The binder covers a largely helical surface of an HTH tetR-type domain-containing protein from the Terrabacteria group, where methionine, valine and leucine side chains lie among polar and charged groups.

Target sequence: MSDRVTAAVERALDDRQREATEEVERILAAAVRVMERAAPEPPRVSDIVAEAGSSNKAFYRYFAGKDDLILAVMERGVAIVVSYLEHQMAKESSPDTKIARWIEGTLAQVADPHLISMSRAAAGQLSNWLATDREMLRPLRDLLTAPVTALGSSDVDRDVEAVYGCTVATMRRYVGSAERPGRDDIEHLVRFCLLGLGVS

Starting minibinder, 85 residues in three helices: MEEEEERREEEREEAAEELEELKEKLEEIVSSGSNNGTVLAGLLRLLEDLYDLIKKVKDIGDEELRDEVYELAFFVLFFLFFGFL

In silico complex, binder last:
């Protein structure tokens, strides 16, 4: 009909999306608080909806169950760290230094001295890592696509997977041990990966 | 102008203090010897607190402080993936 009618409809849809986003965020924040209070007991959906000022109907509109809440918090975290790492990589002017920054930023997480304590706590808890991390962490892996393409790779997908796989395997070695990578260890992996991509 | 610059410095200092408190909270969570459910819940809460802090530091003109907040979030998230999922 008229441009005014179209604009009114678009505004109403935007308002609905904003309202749903706000409700989901309230439920997530409430869920985290309830989980902390209830630990080590599992949280109850009724406690979560009461904390959020919401309802069972609203909860199940957005989430199939409590595990979806944990995954939603994790996915939001992945998006945040991907955006951050992408920004750090953007500070580098060439594709080889962008790849180096990606490897260094990722391995920095296992270089943290607090990891030794957490490695002992996590030792029996890695059973779900492989199944869960491939899909949820794909945006982190995919940050390598543009710089690997820019280097002229003949098989970008396999080269990205190789760099990602080497980095993950290196992280796995340190998570299960009391050792931490030194600067030389990280520089070695960077050189290895860049040589594999044709960079001298 | 001096009043505005003083207000922004106070906000930066408050955010820096909050970051240090969250680092201390991480130390407590990982050093507690608590069961896995309690550690998981604590790390998820810390990640939520960091999400809120990120929103505060996004507009502060201190890139180093902002990067420190993001790095802590990155670490907590990474531990969640290696420790529990």
């Amino acid at each position: 009909m008229s441009d005014r009618v179209t604009a009114a409809v678009e505004r109403a849809l935007d308002d609905r999306q904003r309202e749903a986003t706000e409700e989901v965020e309230r439920i997530l924040a409430a869920a985290v608080r309830v989980m902390e209070r209830a630990a080590p007991e599992p949280p109850r959906v009724s406690d979560i909806v009461a904390e959020a000022g919401s309802s069972n109907k609203a909860f199940y509109r957005y989430f199939a169950g409590k595990d979806d809440l944990i995954l939603a918090v994790m996915e939001r975290g992945v998006a945040i760290v991907v955006s951050y790492l992408e920004h750090q990589m953007a500070k580098e002017s060439s594709p080889d230094t962008k790849i180096a920054r990606w490897i260094e930023g990722t391995l920095a997480q296992v270089a943290d001295p607090h990891l030794i304590s957490m490695s002992r706590a996590a030792a029996g808890q890695l059973s779900n890592w492989l199944a869960t991390d491939r899909e949820m962490l794909r945006p982190l892996r995919d940050l390598l696509t543009a710089p690997v393409t820019a280097l002229g790779s003949s098989d970008v997908d396999r080269d990205v997977e190789a760099v990602y796989g080497c980095t993950v395997a290196t992280m796995r070695r340190y998570v299960g041990s009391a050792e931490r990578p030194g600067r030389d260890d990280i520089e070695h992996l960077v050189r290895f990966c860049l040589l594999g991509l044709g960079v001298s | 102008m001096e009043e505005e610059e003083e207000r922004r410095e106070e906000e930066r200092e408050e955010a820096a203090e909050e970051l240090e408190e969250l680092k201390e909270k991480l130390e407590e969570i990982v050093s507690s010897g608590s069961n896995n459910g309690t550690v998981l819940a604590g790390l998820l809460r810390l990640l939520e607190d960091l999400y809120d802090l990120i929103k505060k530091v996004k507009d502060i003109g201190d890139e180093e402080l902002r990067d420190e907040v993001y790095e802590l979030a990155f670490f907590v998230l990474f531990f969640l993936f290696f420790g529990f999922l």

All structures and effects on binding are computed, not measured. Each candidate is made from, and compared with, the best design so far, called the incumbent. Residues belong to the binder unless assigned to the target.

## Candidate 1

Asn36→Arg with Gly83→Ser is expected to reduce affinity. Arg36 keeps asparagine's contact with target Gln125, and Ser83, like glycine, only grazes the surface. Elsewhere, Glu71 and Phe75 lose hydrogen bonds to target Gln109, a possible cause.

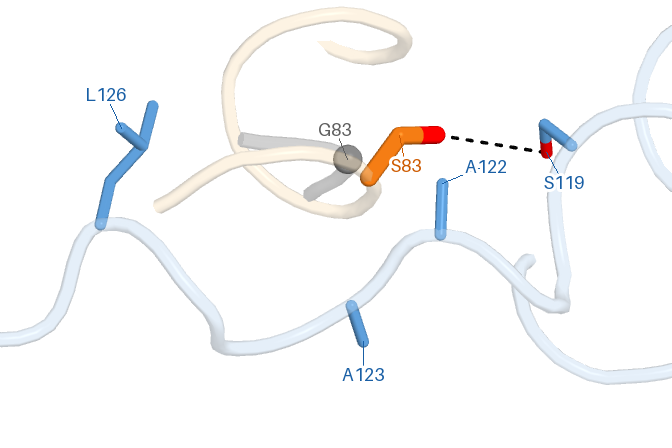
Gly83→Ser near target Ala122 and Ala123, with the old residue gray, the new orange and the target blue. These views use one predicted model apiece and draw its polar contacts as dashes; the text goes by what most predictions agree on, which may be fewer bonds.

## Candidate 2

Leu40→Lys, Tyr51→Phe and Gly83→Ser are together expected to hurt. Lys40 and Ser83 newly meet target Trp129, and Phe51 adds target Gly77. However, Ala41 leaves target Met35 and Glu71 loses its hydrogen bond to target Tyr84, perhaps outweighing those gains.

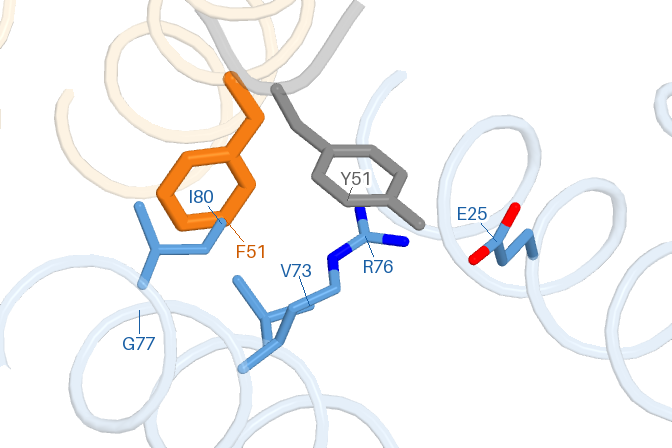
Tyr51→Phe beside target Arg76, Gly77 and Ile80.

## Candidate 3

Combining Glu48→Trp, Phe74→Asn and Phe79→Thr is expected to lower affinity. Trp48 trades a salt bridge with target Arg76 for broader packing. Asn74 and Thr79 put small polar groups where rings met target Val81 and Met118, plausibly sacrificing hydrophobic burial.

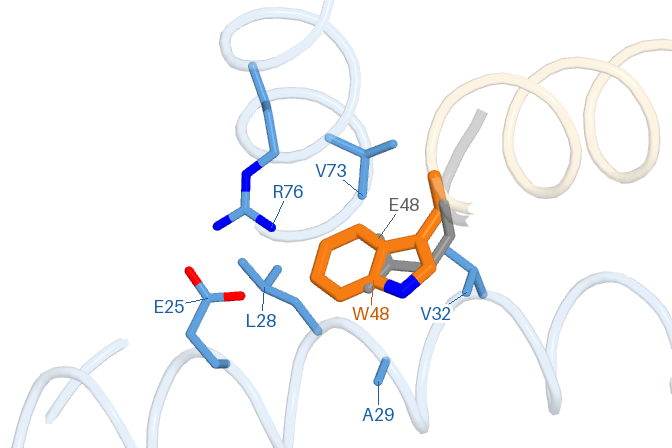
Glu48→Trp with target Leu28, Val32 and Arg76.

## Candidate 4

Tyr51→Phe with Gly83→Ser is expected to enhance affinity. Without its hydroxyl, the helix 2 ring keeps target Arg76 and Ile80 and adds Val73 and Gly77, suggesting a preference for a nonpolar edge. Ser83 settles against target Ala122. Both mutations carry forward. Candidate 2 differs only by Leu40→Lys, which marks that lysine as unfavorable here.

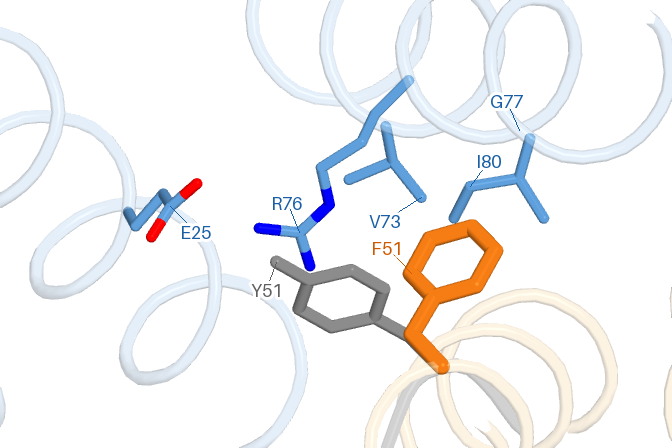
Tyr51→Phe among target Val73, Arg76, Gly77 and Ile80.

## Candidate 5

Glu48→Trp and Phe74→Asn leave predicted affinity about unchanged, and the incumbent stays. The binder shifts, and Trp48 replaces the salt bridge with packing that extends to target Leu28, Ala29 and Val73. Asn74 retains only target Val81 among phenylalanine's partners. Gain and loss may cancel.

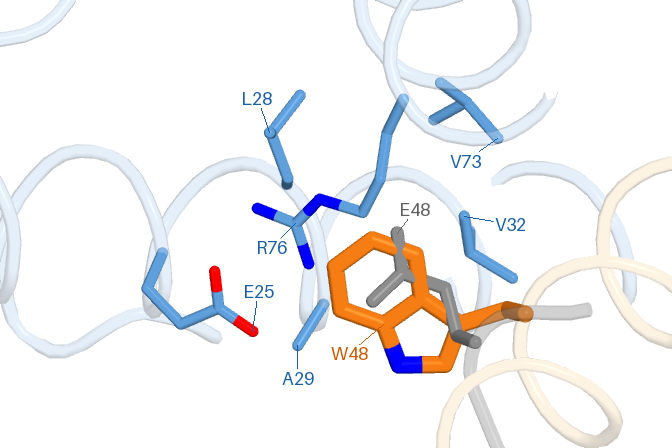
Glu48→Trp facing target Leu28, Ala29 and Val73.

## Candidate 6

The combination of Val39→Lys, Glu48→Trp and Leu72→Tyr is expected to help. Where glutamate met target Val32 and Arg76, tryptophan also spans target Glu25, Leu28, Ala29 and Val73, this time with Phe74 retained. Positions 39 and 72 make no stable contact before or after, so the broad indole is the likeliest contributor, though it is not tested alone. All three mutations enter the incumbent.

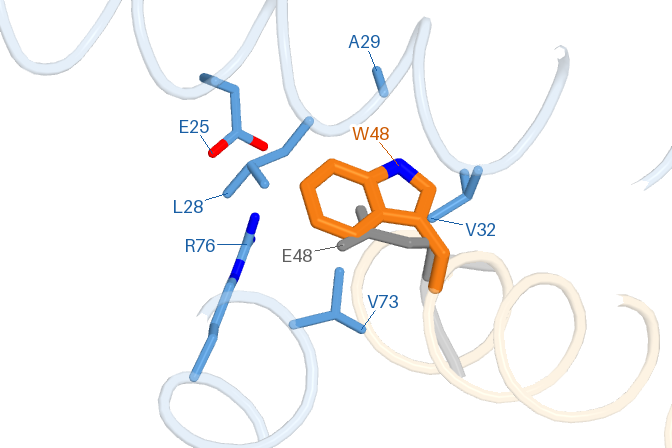
Glu48→Trp amid target Glu25, Leu28, Ala29, Val32, Val73 and Arg76.

## Candidate 7

Arg66→Tyr plus Phe75→Tyr, both in helix 3, is expected to reduce affinity. Tyr66 newly reaches target Tyr84, and Tyr75 hydrogen-bonds to target Asp112. The apparent price is the backbone hydrogen bond between position 75 and target Gln109, along with Glu71's bonds to target Tyr84 and Gln109.

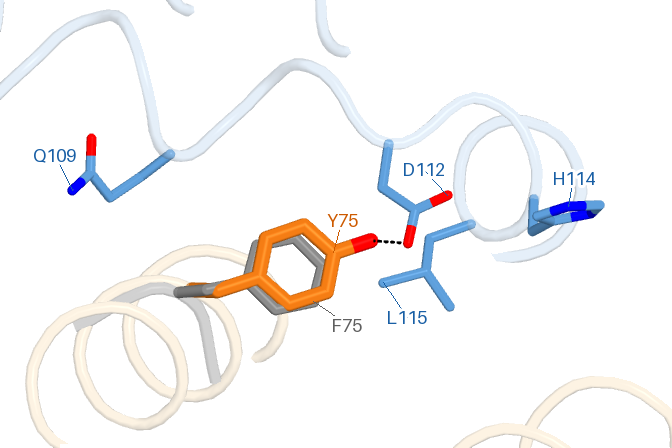
Phe75→Tyr near target Gln109, Asp112 and Leu115.

## Candidate 8

Glu27→Asn, Phe74→Asn and Phe75→Tyr are expected to hurt severely. Position 27 loses its hydrogen bond to target His114, Asn74 withdraws from target Leu85 and Gln109, and Tyr75 again lacks the backbone bond. Losses on helices 1 and 3 probably compound.

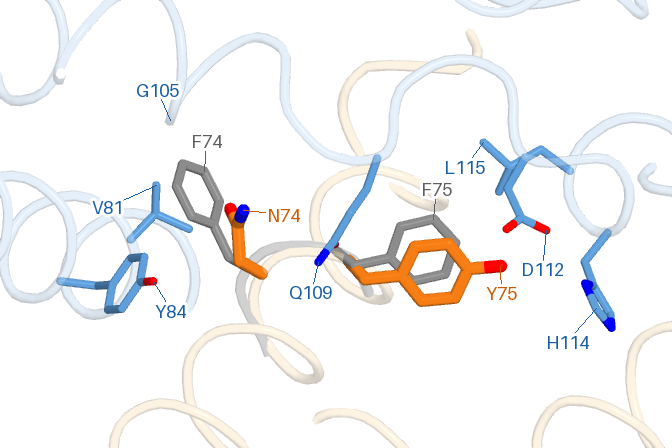
Phe75→Tyr and Phe74→Asn with target Val81, Gln109 and Asp112.

## Candidate 9

Lower affinity is expected from Glu27→Asn, Val30→Leu and Asn36→Arg. Asn27 lets go of target His114, position 30 moves from target Met118 to Ile116, and Arg36 merely brushes target Gln125. This edge of the interface appears to loosen.

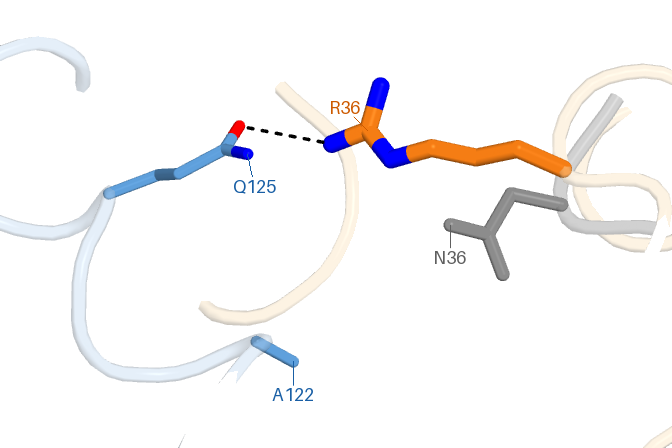
Asn36→Arg beside target Ala122 and Gln125.

## Candidate 10

Glu27→Ile, Gly37→Phe and Phe51→Tyr are expected to reduce affinity sharply. Ile27 touches target His114 but cannot hydrogen-bond through its side chain. Phe37 adds bulk against target Met35 and the following loop, which glycine hardly reached. Tyr51 bonds to the target backbone at Val73 and Gly77 but stops packing against Val73. These new contacts may not repay the cost of accommodating a ring and desolvating a hydroxyl.

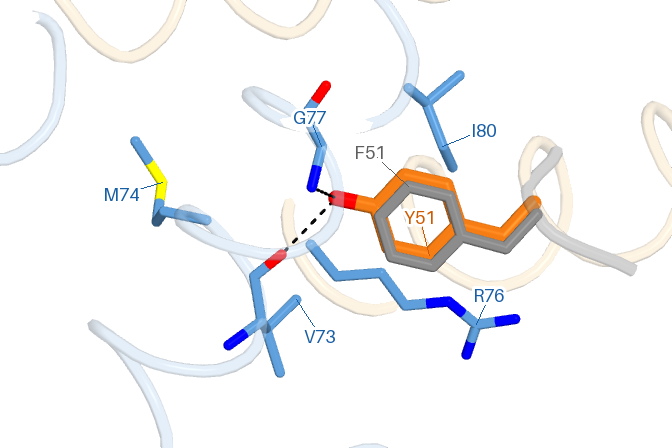
Phe51→Tyr alongside target Val73, Gly77 and Ile80.

## Candidate 11

Glu20→Arg with Phe78→Leu is expected to make little difference, and neither is kept. Position 20 remains off the interface. Leu78 meets target Gln109 instead of Thr106, Leu137, Leu140 and Met171. The contacts do not readily explain why this is tolerated.

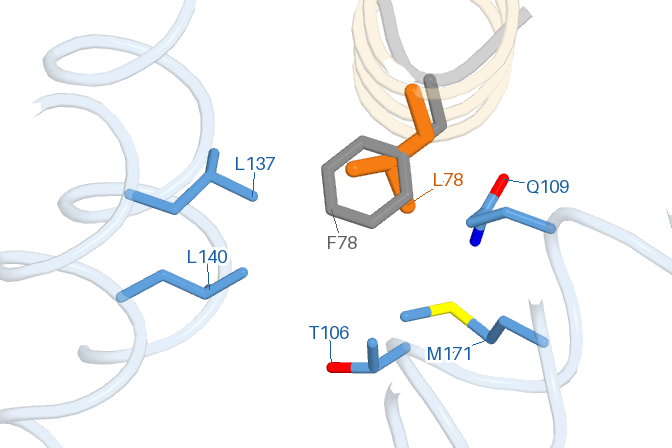
Phe78→Leu among target Gln109, Leu137, Leu140 and Met171.

## Candidate 12

Together, Ala41→Val, Tyr70→Leu and Phe82→Tyr are expected to hurt. Val41 adds target Glu36, but the shorter Leu70 loses target Ile80. Phe82 rested against target Met171, Arg172 and Val175, whereas tyrosine only skims the first two, perhaps because its hydroxyl fits poorly there.

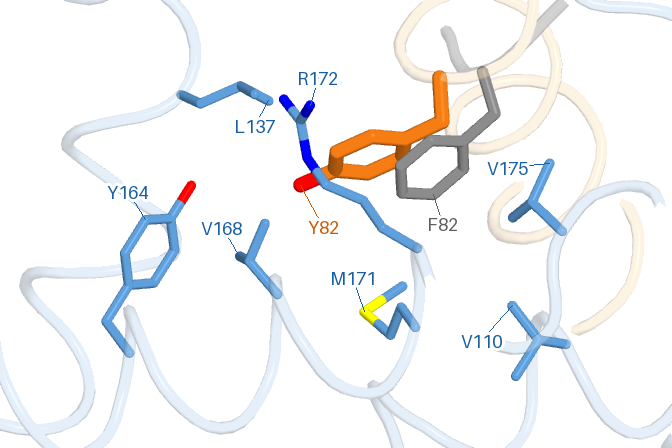
Phe82→Tyr near target Met171, Arg172 and Val175.

## Candidate 13

Affinity is expected to fall with Ala41→Thr, Phe74→Leu and Leu77→Thr. Thr41 adds target Ala39, Leu74 exchanges target Gln109 for Thr106, and Thr77 loses target Met74. The hydrogen bonds to target Gln109 also vanish, suggesting that hydrophobicity alone may not replace the ring at position 74.

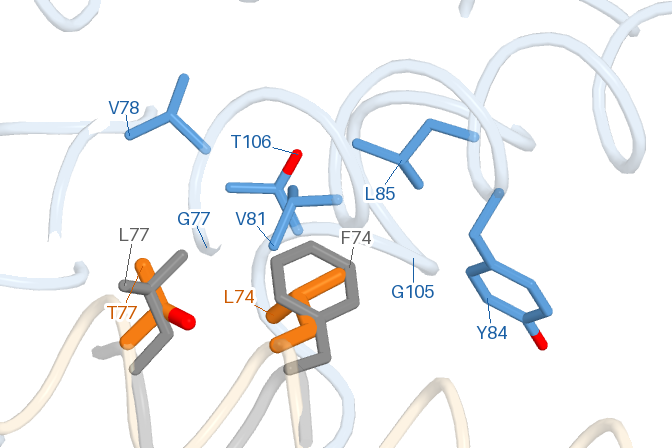
Phe74→Leu and Leu77→Thr with target Val78, Val81 and Leu85.

## Candidate 14

Phe74→Thr and Phe84→Ile are expected to reduce affinity. Ile84 preserves contact with target Leu126 and gains a backbone hydrogen bond to target Ser127. Thr74, however, gives up target Leu85 and Gln109, and the latter's hydrogen bonds again disappear. A smaller side chain may seat helix 3 differently.

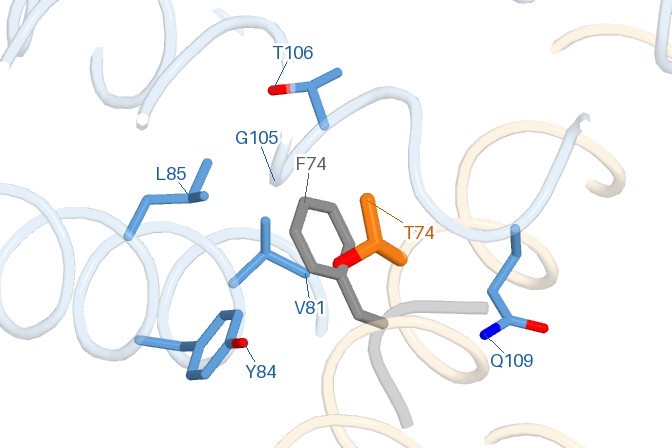
Phe74→Thr beside target Val81, Leu85 and Thr106.

## Candidate 15

Pairing Glu27→Asn with Phe74→Asn is expected to hurt. Asn27 leaves target His114 for Ile116. Asn74 bonds to the backbone of target Thr106, apparently too little to offset lost packing on target Leu85 and Gln109. Candidate 8 adds only Phe75→Tyr and fares worse still, implicating that tyrosine too.

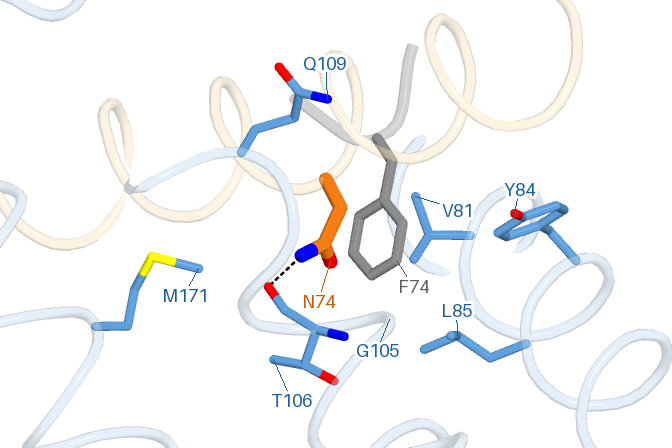
Phe74→Asn near target Val81, Thr106 and Gln109.

## Candidate 16

Leu44→Ile, Arg45→Tyr and Tyr70→Asn are expected to reduce affinity greatly. In the incumbent, Leu44 lies against target Met35, Ile70 and Val73, Arg45 pairs with target Glu36, and Tyr70 covers target Ile80 and Tyr84. The mutant cannot be placed reliably, so disruption of these anchors is only an inference.

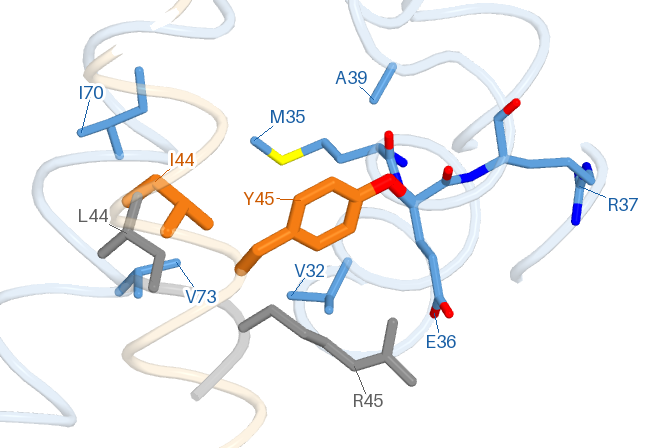
Leu44→Ile and Arg45→Tyr with target Met35, Glu36 and Ile70.

## Candidate 17

A large loss of affinity is expected from Lys25→Gln, Ala41→Val and Arg45→Ser. Lys25 and Arg45 both formed salt bridges with target Glu36. Now Gln25 disengages, Ser45 offers only a hydrogen bond, and Val41 adds packing against that glutamate. Removing its positive partners is a likely cause.

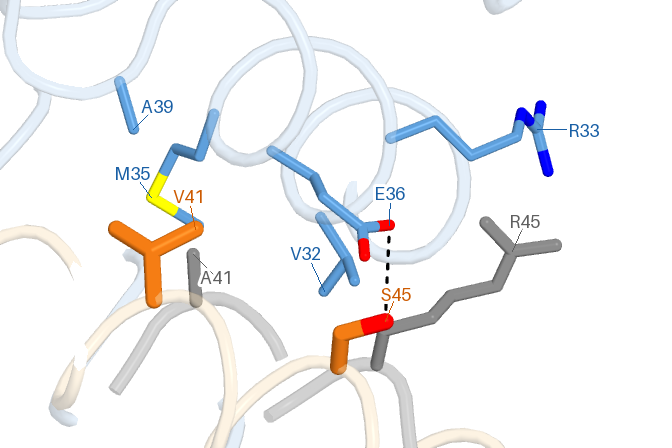
Ala41→Val and Arg45→Ser beside target Met35 and Glu36.

## The resulting design

Candidate 6 is the best overall, with predicted binding far better than the start. It carries Val39→Lys, Glu48→Trp, Tyr51→Phe, Leu72→Tyr and Gly83→Ser.

Final sequence: MEEEEERREEEREEAAEELEELKEKLEEIVSSGSNNGTKLAGLLRLLWDLFDLIKKVKDIGDEELRDEVYEYAFFVLFFLFFSFL

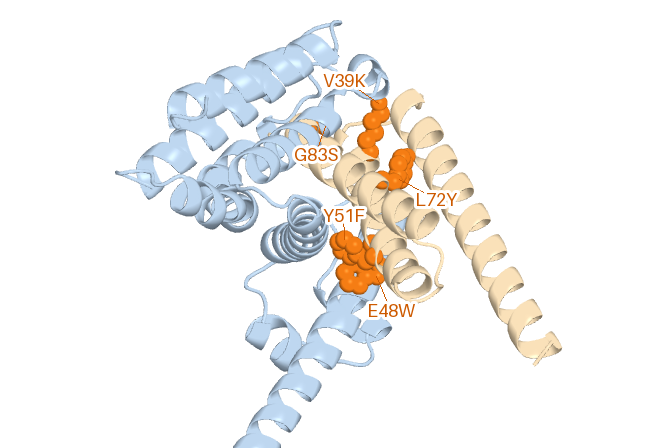
The final complex, with the target pale blue, the binder pale orange and side chains that differ from the start as orange spheres.

Because mutations came in groups, preferences at single positions remain inferences. On helix 2, the predictions favor broad nonpolar side chains: Leu44, Trp48 and Phe51, all meeting target Val73. On helix 3, they favor phenylalanine at 74, 75 and 82, supported by Tyr70 and Leu77, while position 78 appears to tolerate leucine. Around this core they favor matched polar partners: Lys25 and Arg45 for target Glu36, Glu27 for target His114, and Glu71 for target Tyr84 and Gln109.

The predictions disfavor shrinking Phe74, adding hydroxyls to rings 51, 75 or 82, placing lysine at 40, and removing the charges at 25, 27 or 45.